The surface that this binder covered had two kinds of chemistry side by side: a cluster of acidic side chains, and a largely hydrophobic patch formed by two helices and a loop. It belonged to a response regulator receiver from Niastella.

The target sequence was: MVEVKSDEHTKYPKIILHIDDDQDDRYLVRKVIDNIDPSIVLREAQDGKKAIDFLNQARLFGDLPCLIILDLNMPVMDGYDTYKGISKDEVFSSIPIVIFTTSRDENELKYWEDKNIEIVSKPASFEEFTMSVKRILGYFSPVKNK

The starting design, a 75-residue minibinder, was: SEEEAYREAKRKEWRDQARGILAGELPDAEVVFIWKRAKHLIKDKGVDDPVLIALYPIADKAYKPIMARVKRENQ

The two are predicted to dock like this:
């Protein structure tokens, strides 16, 4: 047994998994999150297969994310297939998911609403983009005061 | 018309973005965002407004060293 002599004031990091194939969107989300809360550990996956690989390793080591930010339009394994893969697993299905996507299609909005999953459209201005990320980060708050 | 007012508002926005990039006043993340949006409007939506077309190379020149550094840091 290994004794850990931490400073006892060290908080465990909040881990977020961002799944998006676009390197510029991954950079933007990372920079905005770093500016809002640099203590967040942001993990990135460029497709659904890599996201599942990450989740399997995280389960093994006890480092599951507390929030998944998921884009819909990805090659290889799109966001719908990725969601299905996550939601079938008893452990991963408990992780909150927010859809962050360019789509404004009403059929897509209704699909995710029927599942009680928040969908946020990527906005056209940087200021709104920053505010959207702030809203998304509020999703893993452990207490909802309303 | 409302269409002309919208177009002039967009042109003002694009000019302000160009000035901010050239003056070195914008955060790197905002430059990347502007570049990506301008590229999308031109390449994917076919927008051919002269102000937007002038903005894109300004943003692109600023974008390239940012992402080159990001790629080196990820190495």
């Amino acid at each position: 047994m290994v004794e850990v002599k931490s400073d006892e004031h060290t908080k465990y990091p909040k881990i977020i998994l961002h799944i998006d194939d676009d390197q510029d969107d991954r950079y933007l989300v990372r920079k905005v999150i770093d500016n809002i809360d640099p203590s967040i550990v942001l993990r990135e996956a460029q497709d659904g297969k890599k996201a599942i690989d990450f989740l399997n390793q995280a389960r093994l080591f006890g480092d599951l994310p507390c929030l998944i930010i998921l884009d819909l339009n990805m090659p290889v394994m799109d966001g719908y297939d990725t969601y299905k893969g996550i939601s079938k697993d008893e452990v991963f299905s408990s992780i909150p998911i927010v859809i962050f996507t360019t789509s404004r299609d009403e059929n897509e909005l209704k699909y995710w609403e029927d599942k009680n999953i928040e969908i946020v459209s990527k906005p056209a201005s940087f200021e709104e983009f920053t505010m959207s990320v702030k809203r998304i980060l509020g999703y893993f708050s452990p207490v909802k005061n309303k | 018309s409302e269409e002309e007012a919208y177009r002039e508002a967009k042109r003002k926005e694009w000019r302000d973005q160009a000035r901010g990039i050239l003056a070195g006043e914008l955060p790197d993340a905002e430059v990347v965002f502007i570049w990506k949006r301008a590229k999308h409007l031109i390449k994917d939506k076919g927008v051919d407004d002269p102000v937007l077309i002038a903005l894109y190379p300004i943003a692109d020149k600023a974008y390239k060293p940012i992402m080159a550094r990001v790629k080196r840091e990820n190495q």

From the binder's second helix, Ala29, Val32 and Phe33 met the patch around target Tyr27, Leu28 and Phe126, while Lys36 paired with target Asp22. Its third helix contributed Tyr63, Met67 and Val70. All the structures and effects here came from computational prediction, and real binding may differ. Substitutions always refer to the binder.

The first mutant, K36D with R37K, ranked far lower than the starting design. The model could not place it reliably on the target. Lys36 had formed a salt bridge with target Asp22, and Arg37 had rested against target Ala124. An aspartate facing that acid would probably be repelled, though the two substitutions were not separated.

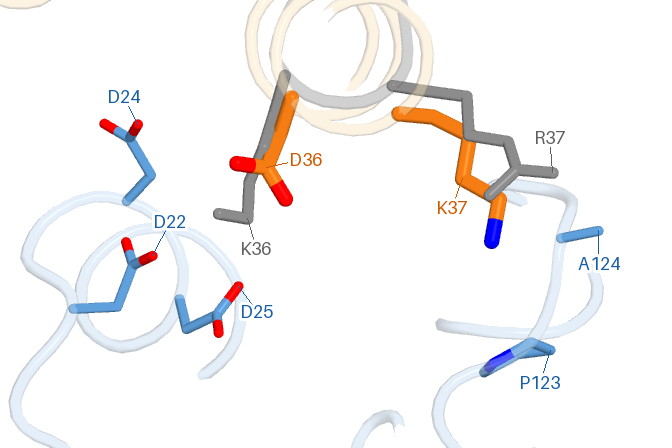
K36D and R37K near target Asp22, Asp24, Asp25 and Ala124, with old side chains in gray, new ones in orange and target residues in blue. In every panel, a dashed line is a polar contact in that particular model; a bond that most other predictions lack is treated as absent in the text.

E30R with Y63F was predicted to be harmful. Arg30 kept the contact that glutamate had made with target Phe126 and added a salt bridge to target Glu127. Phe63 still lay against target Asp24 but, lacking a hydroxyl, lost its hydrogen bond, which may have outweighed the new charge pair.

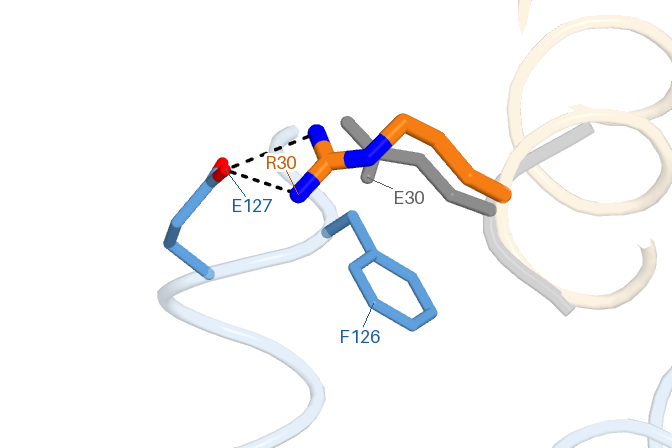
E30R beside target Phe126 and Glu127.

The pair E30V and V70M appeared harmless, ranking about level with the start, which remained the running best. Val30 still touched target Phe126, and Met70 still touched target Tyr27. Both positions seemed to allow some variety.

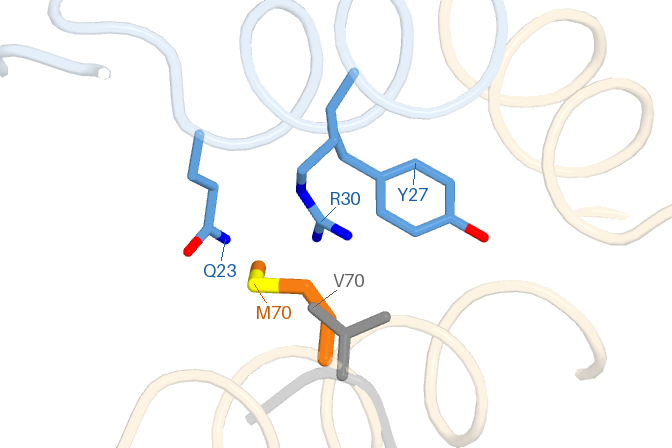
V70M with target Gln23, Tyr27 and Arg30.

Next came A29G with R37Q, far inferior by the score. No trustworthy complex emerged. Binder Ala29 had leaned on target Lys31 and Phe126, and Arg37 on target Ala124. Glycine removes the side chain and tends to loosen helices, making it a plausible culprit.

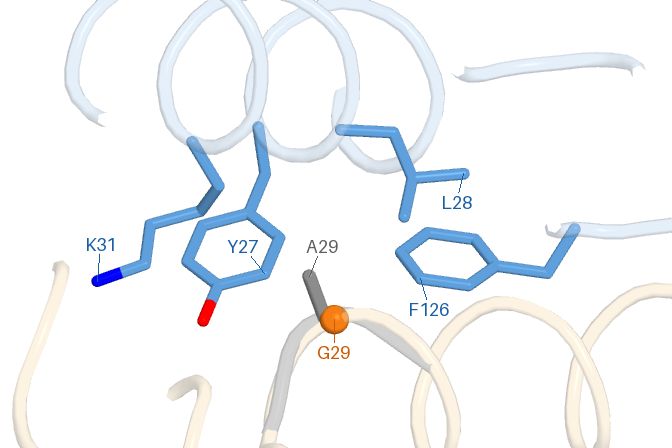
A29G among target Tyr27, Leu28, Lys31 and Phe126.

Combining K36H and M67W gave a mutant that ranked lower. His36 touched target Asp22 and Asp24, but offered Asp22 a hydrogen bond in place of the salt bridge, as expected of a mostly neutral side chain. Trp67 kept methionine's contact with target Gln23 and lost the one with Tyr27. Either loss could have mattered, and a new contact between binder Val32 and target Asp24 did not compensate.

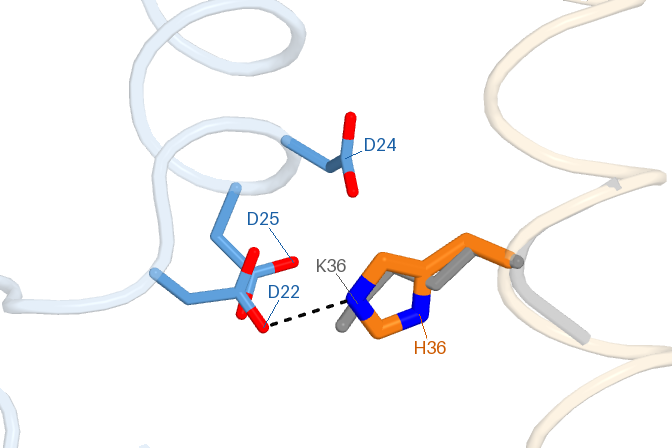
K36H beside target Asp22, Asp24 and Asp25.

V32H with W35Y was predicted to be very harmful. The binding geometry became uncertain. Binder Val32 had nestled against target Tyr27 and Leu28, whereas Trp35 had only grazed target Asp24, so I would suspect the larger, polar histidine in that hydrophobic spot.

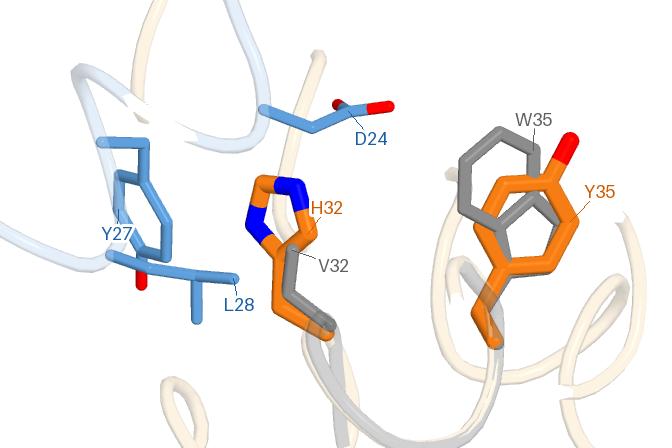
V32H and W35Y near target Asp24, Tyr27 and Leu28.

The mutant carrying A29V and K45E ranked higher and became the running best. Val29 retained alanine's contacts with target Lys31 and Phe126 and also reached Tyr27 and Leu28. Nearby, binder Trp35 settled against target Asp24, and Lys36 against target Asp25. Position 45 made no lasting contact before or after, so fuller hydrophobic packing by valine was the likelier explanation.

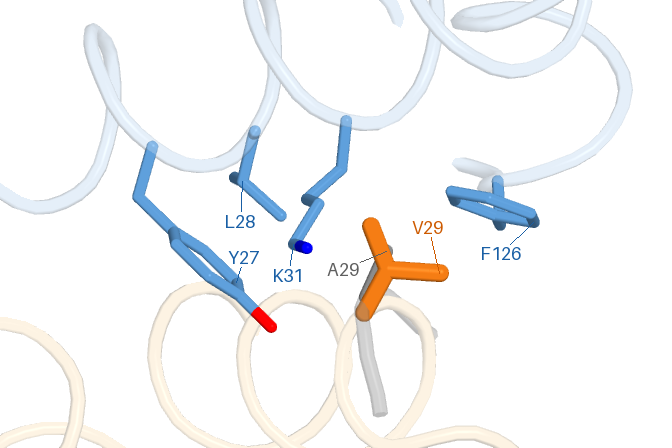
A29V among target Tyr27, Leu28, Lys31 and Phe126.

On that background, L22K with R37Q was predicted to be helpful, and both were carried forward. Binder position 22 stayed clear of the target, and Gln37 touched target Ala124 as arginine had, so the contacts did not explain the gain. Glutamine's acceptance here did strengthen the suspicion against Gly29 earlier.

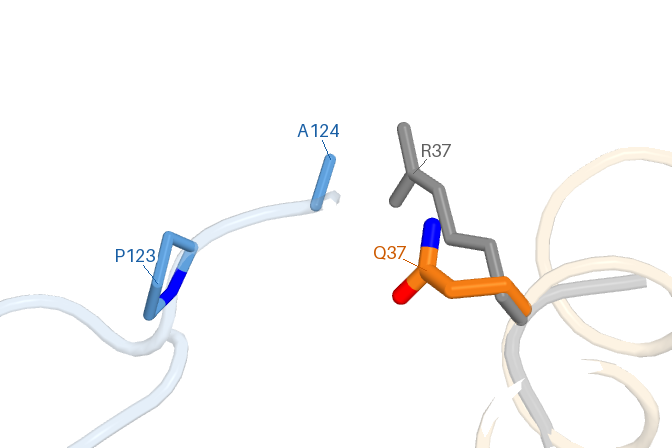
R37Q beside target Pro123 and Ala124.

V29F together with F33Y ranked far below the running best. The prediction offered no dependable arrangement of the two proteins. Binder Val29 and Phe33 had both pressed on target Leu28 and Phe126, with Phe33 also reaching Ala124, Ser125 and Phe129. Enlarging both may have crowded the patch.

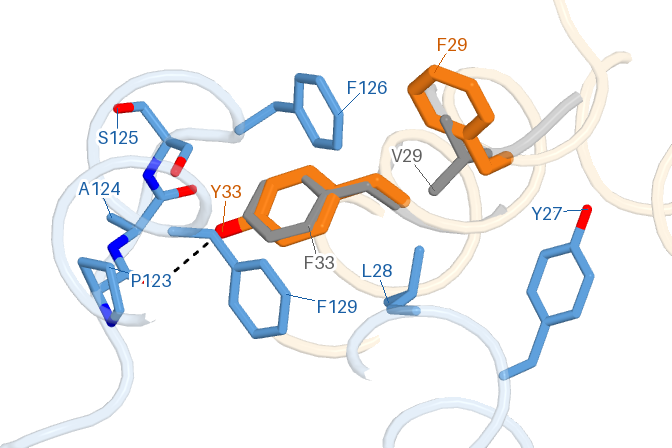
V29F and F33Y with target Tyr27, Leu28, Phe126 and Phe129.

Paired instead with Y63M, F33Y was again much inferior by the score. Tyr33 hydrogen-bonded to the backbone of target Pro123 but lost Ala124. Met63 gave up tyrosine's hold on target Asp24, and binder Met67 left target Gln23 and Tyr27. Despite a new salt bridge from binder Glu73 to target Lys31, the third helix seemed to have lost much of its footing.

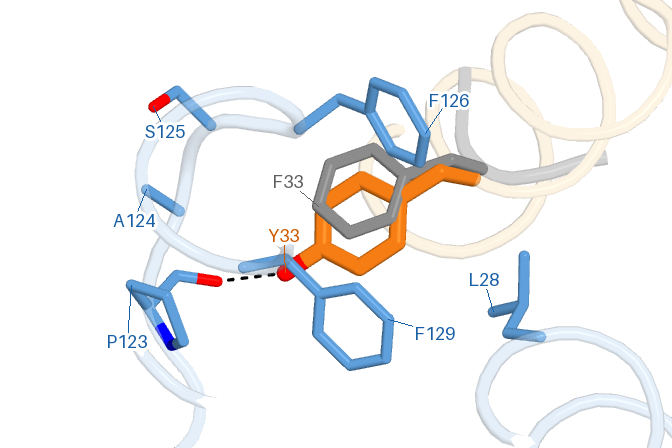
F33Y with target Leu28, Pro123, Ala124, Phe126 and Phe129.

With F33Y and V70T, the mutant ranked far lower. Yet Tyr33 kept all of phenylalanine's contacts and added hydrogen bonds to the backbone of target Pro123 and Ser125. Thr70 stayed against target Tyr27, and binder Gln37 gained a hydrogen bond to the backbone of target Ala124. The contacts alone did not account for the drop. Since every Tyr33 mutant had fared badly, burying its hydroxyl perhaps cost more than hydrogen bonding returned.

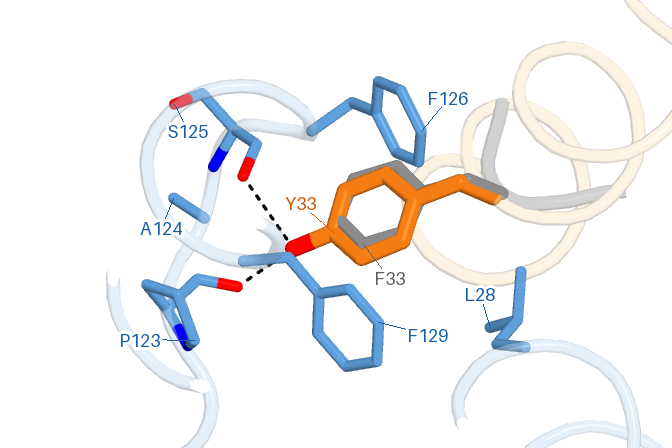
F33Y among target Leu28, Pro123, Ser125, Phe126 and Phe129.

The prediction for F33K with K36Y was strongly harmful. It left the binder's placement unresolved. A charge had replaced the ring facing target Leu28, Phe126 and Phe129, while a neutral ring had replaced the lysine that by now formed salt bridges with target Asp22 and Asp25. Either mismatch might have sufficed.

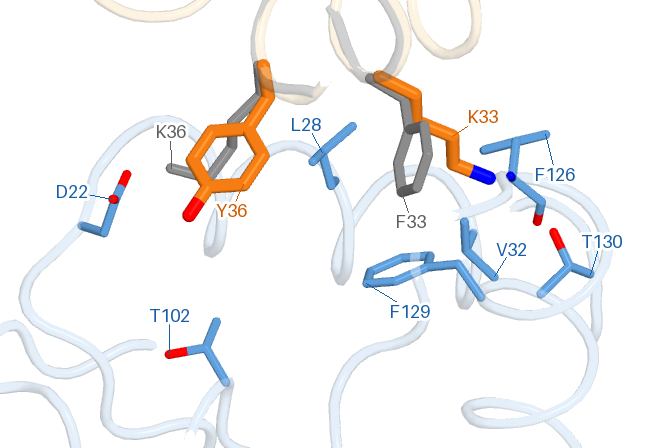
F33K and K36Y, laid onto the earlier design's pose, near target Asp22, Leu28, Phe126 and Phe129.

Q37D plus M67T proved far inferior by the score. The shorter Asp37 scarcely reached target Ala124, where glutamine had rested. Thr67 hydrogen-bonded to target Gln23 but lacked methionine's packing against Gln23 and Tyr27. Both sites may have needed a longer side chain.

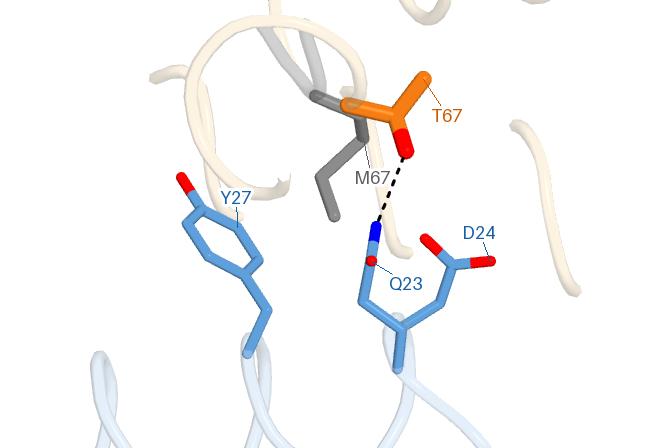
M67T near target Gln23, Asp24 and Tyr27.

A mutant with F33M and Y63N also ranked much lower. No convincing complex was predicted. Methionine was hydrophobic but lacked the flat ring that had met target Phe126 and Phe129, and asparagine was probably too short to reproduce tyrosine's contact with target Asp24.

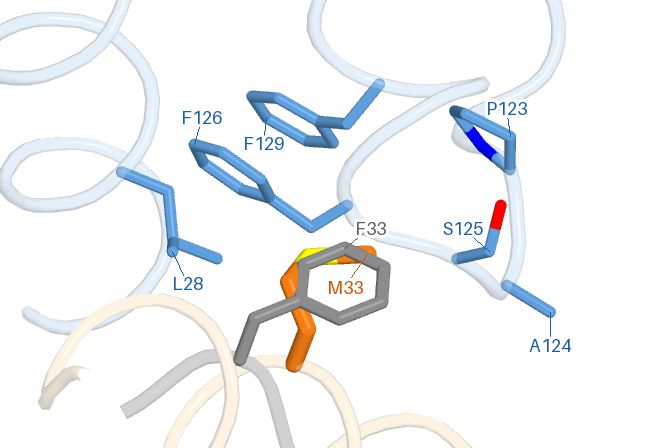
F33M with target Leu28, Ala124, Phe126 and Phe129.

D28E with V51E was superior by the score and became the running best. Binder residue 28 only brushed target Tyr27 in either form, and residue 51 had no persistent contact. The interface offered no clear explanation, although glutamate does favor helices more than aspartate or valine does.

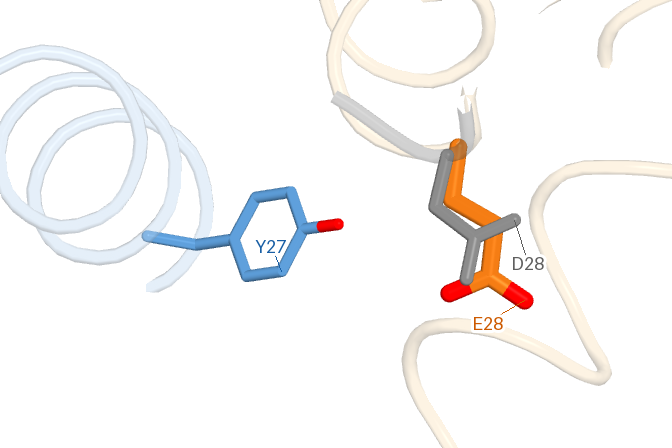
D28E beside target Tyr27.

From there, V32Q with Y63F was predicted to be very harmful. The model found no reliable docking. Gln32 put a polar group where valine had met target Tyr27 and Leu28, and Phe63 lacked the hydroxyl that had bonded to target Asp24. The earlier Y63F mutant had still docked, hinting that glutamine added to the damage.

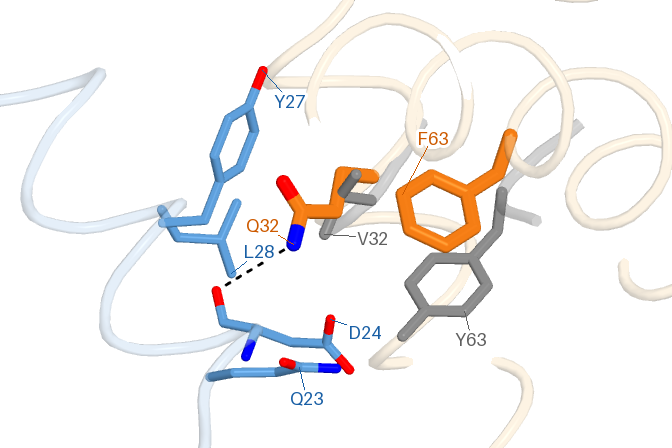
V32Q and Y63F near target Gln23, Asp24, Tyr27 and Leu28.

V29E with I58A ranked lower than the running best. Glu29 kept the contacts valine then had with target Tyr27, Lys31 and Phe126, and added a hydrogen bond to target Asn35. Position 58 was away from the interface throughout. A carboxylate beside aromatic rings may have been costly, or alanine may have weakened the binder's own packing.

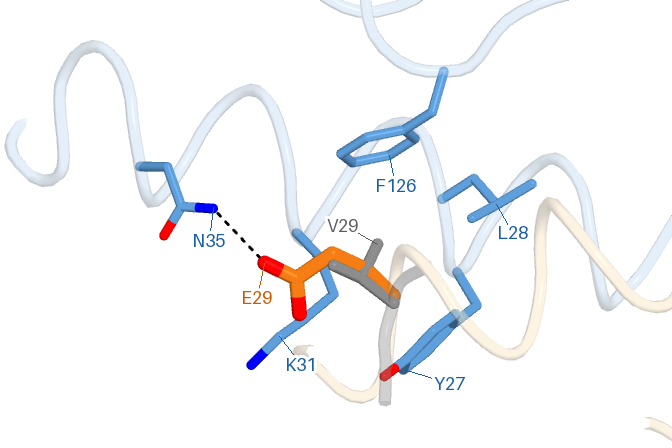
V29E among target Tyr27, Lys31, Asn35 and Phe126.

The best design overall therefore carried L22K, D28E, A29V, R37Q, K45E and V51E. It ranked far higher than the start, with a confidently predicted interface.

Its sequence was: SEEEAYREAKRKEWRDQARGIKAGELPEVEVVFIWKQAKHLIKDEGVDDPELIALYPIADKAYKPIMARVKRENQ

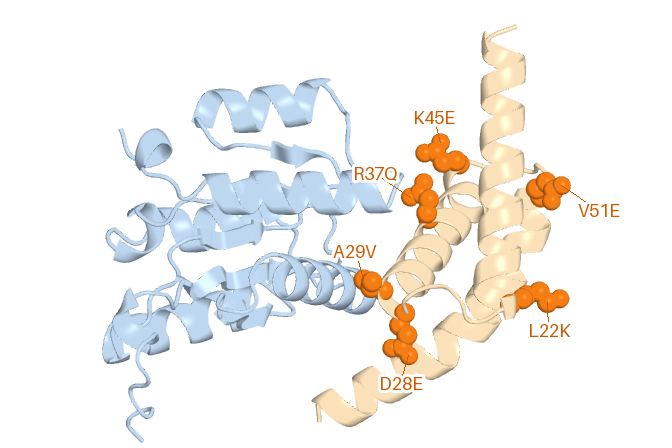
The final complex, with the target pale blue, the binder pale orange and the side chains that differ from the start as orange spheres.

So what did this target want? Because substitutions came in pairs, the lessons remained inferences. On the hydrophobic patch, the predictions favored phenylalanine at binder position 33, against target Leu28, Phe126 and Phe129, and compact nonpolar valines at 29 and 32, beside target Tyr27. At the acidic cluster, they favored lysine at 36, pairing with target Asp22 and Asp25, and tyrosine at 63, hydrogen-bonding to target Asp24. Methionine at 67 spanned target Gln23 and Tyr27, supported by binder Trp35 on target Asp24 and binder Lys71 on target Gln23. Positions 30 and 70 allowed some latitude, and glutamine suited 37.

The predictions argued against replacing Phe33, even with tyrosine, and against polar residues at 32, glycine, phenylalanine or glutamate at 29, and aspartate at 37. They also disfavored losing the positive charge at 36, the hydroxyl at 63 or the reach from 67 to target Tyr27. Extra hydrogen bonds and salt bridges did not rescue mutants that disturbed these features.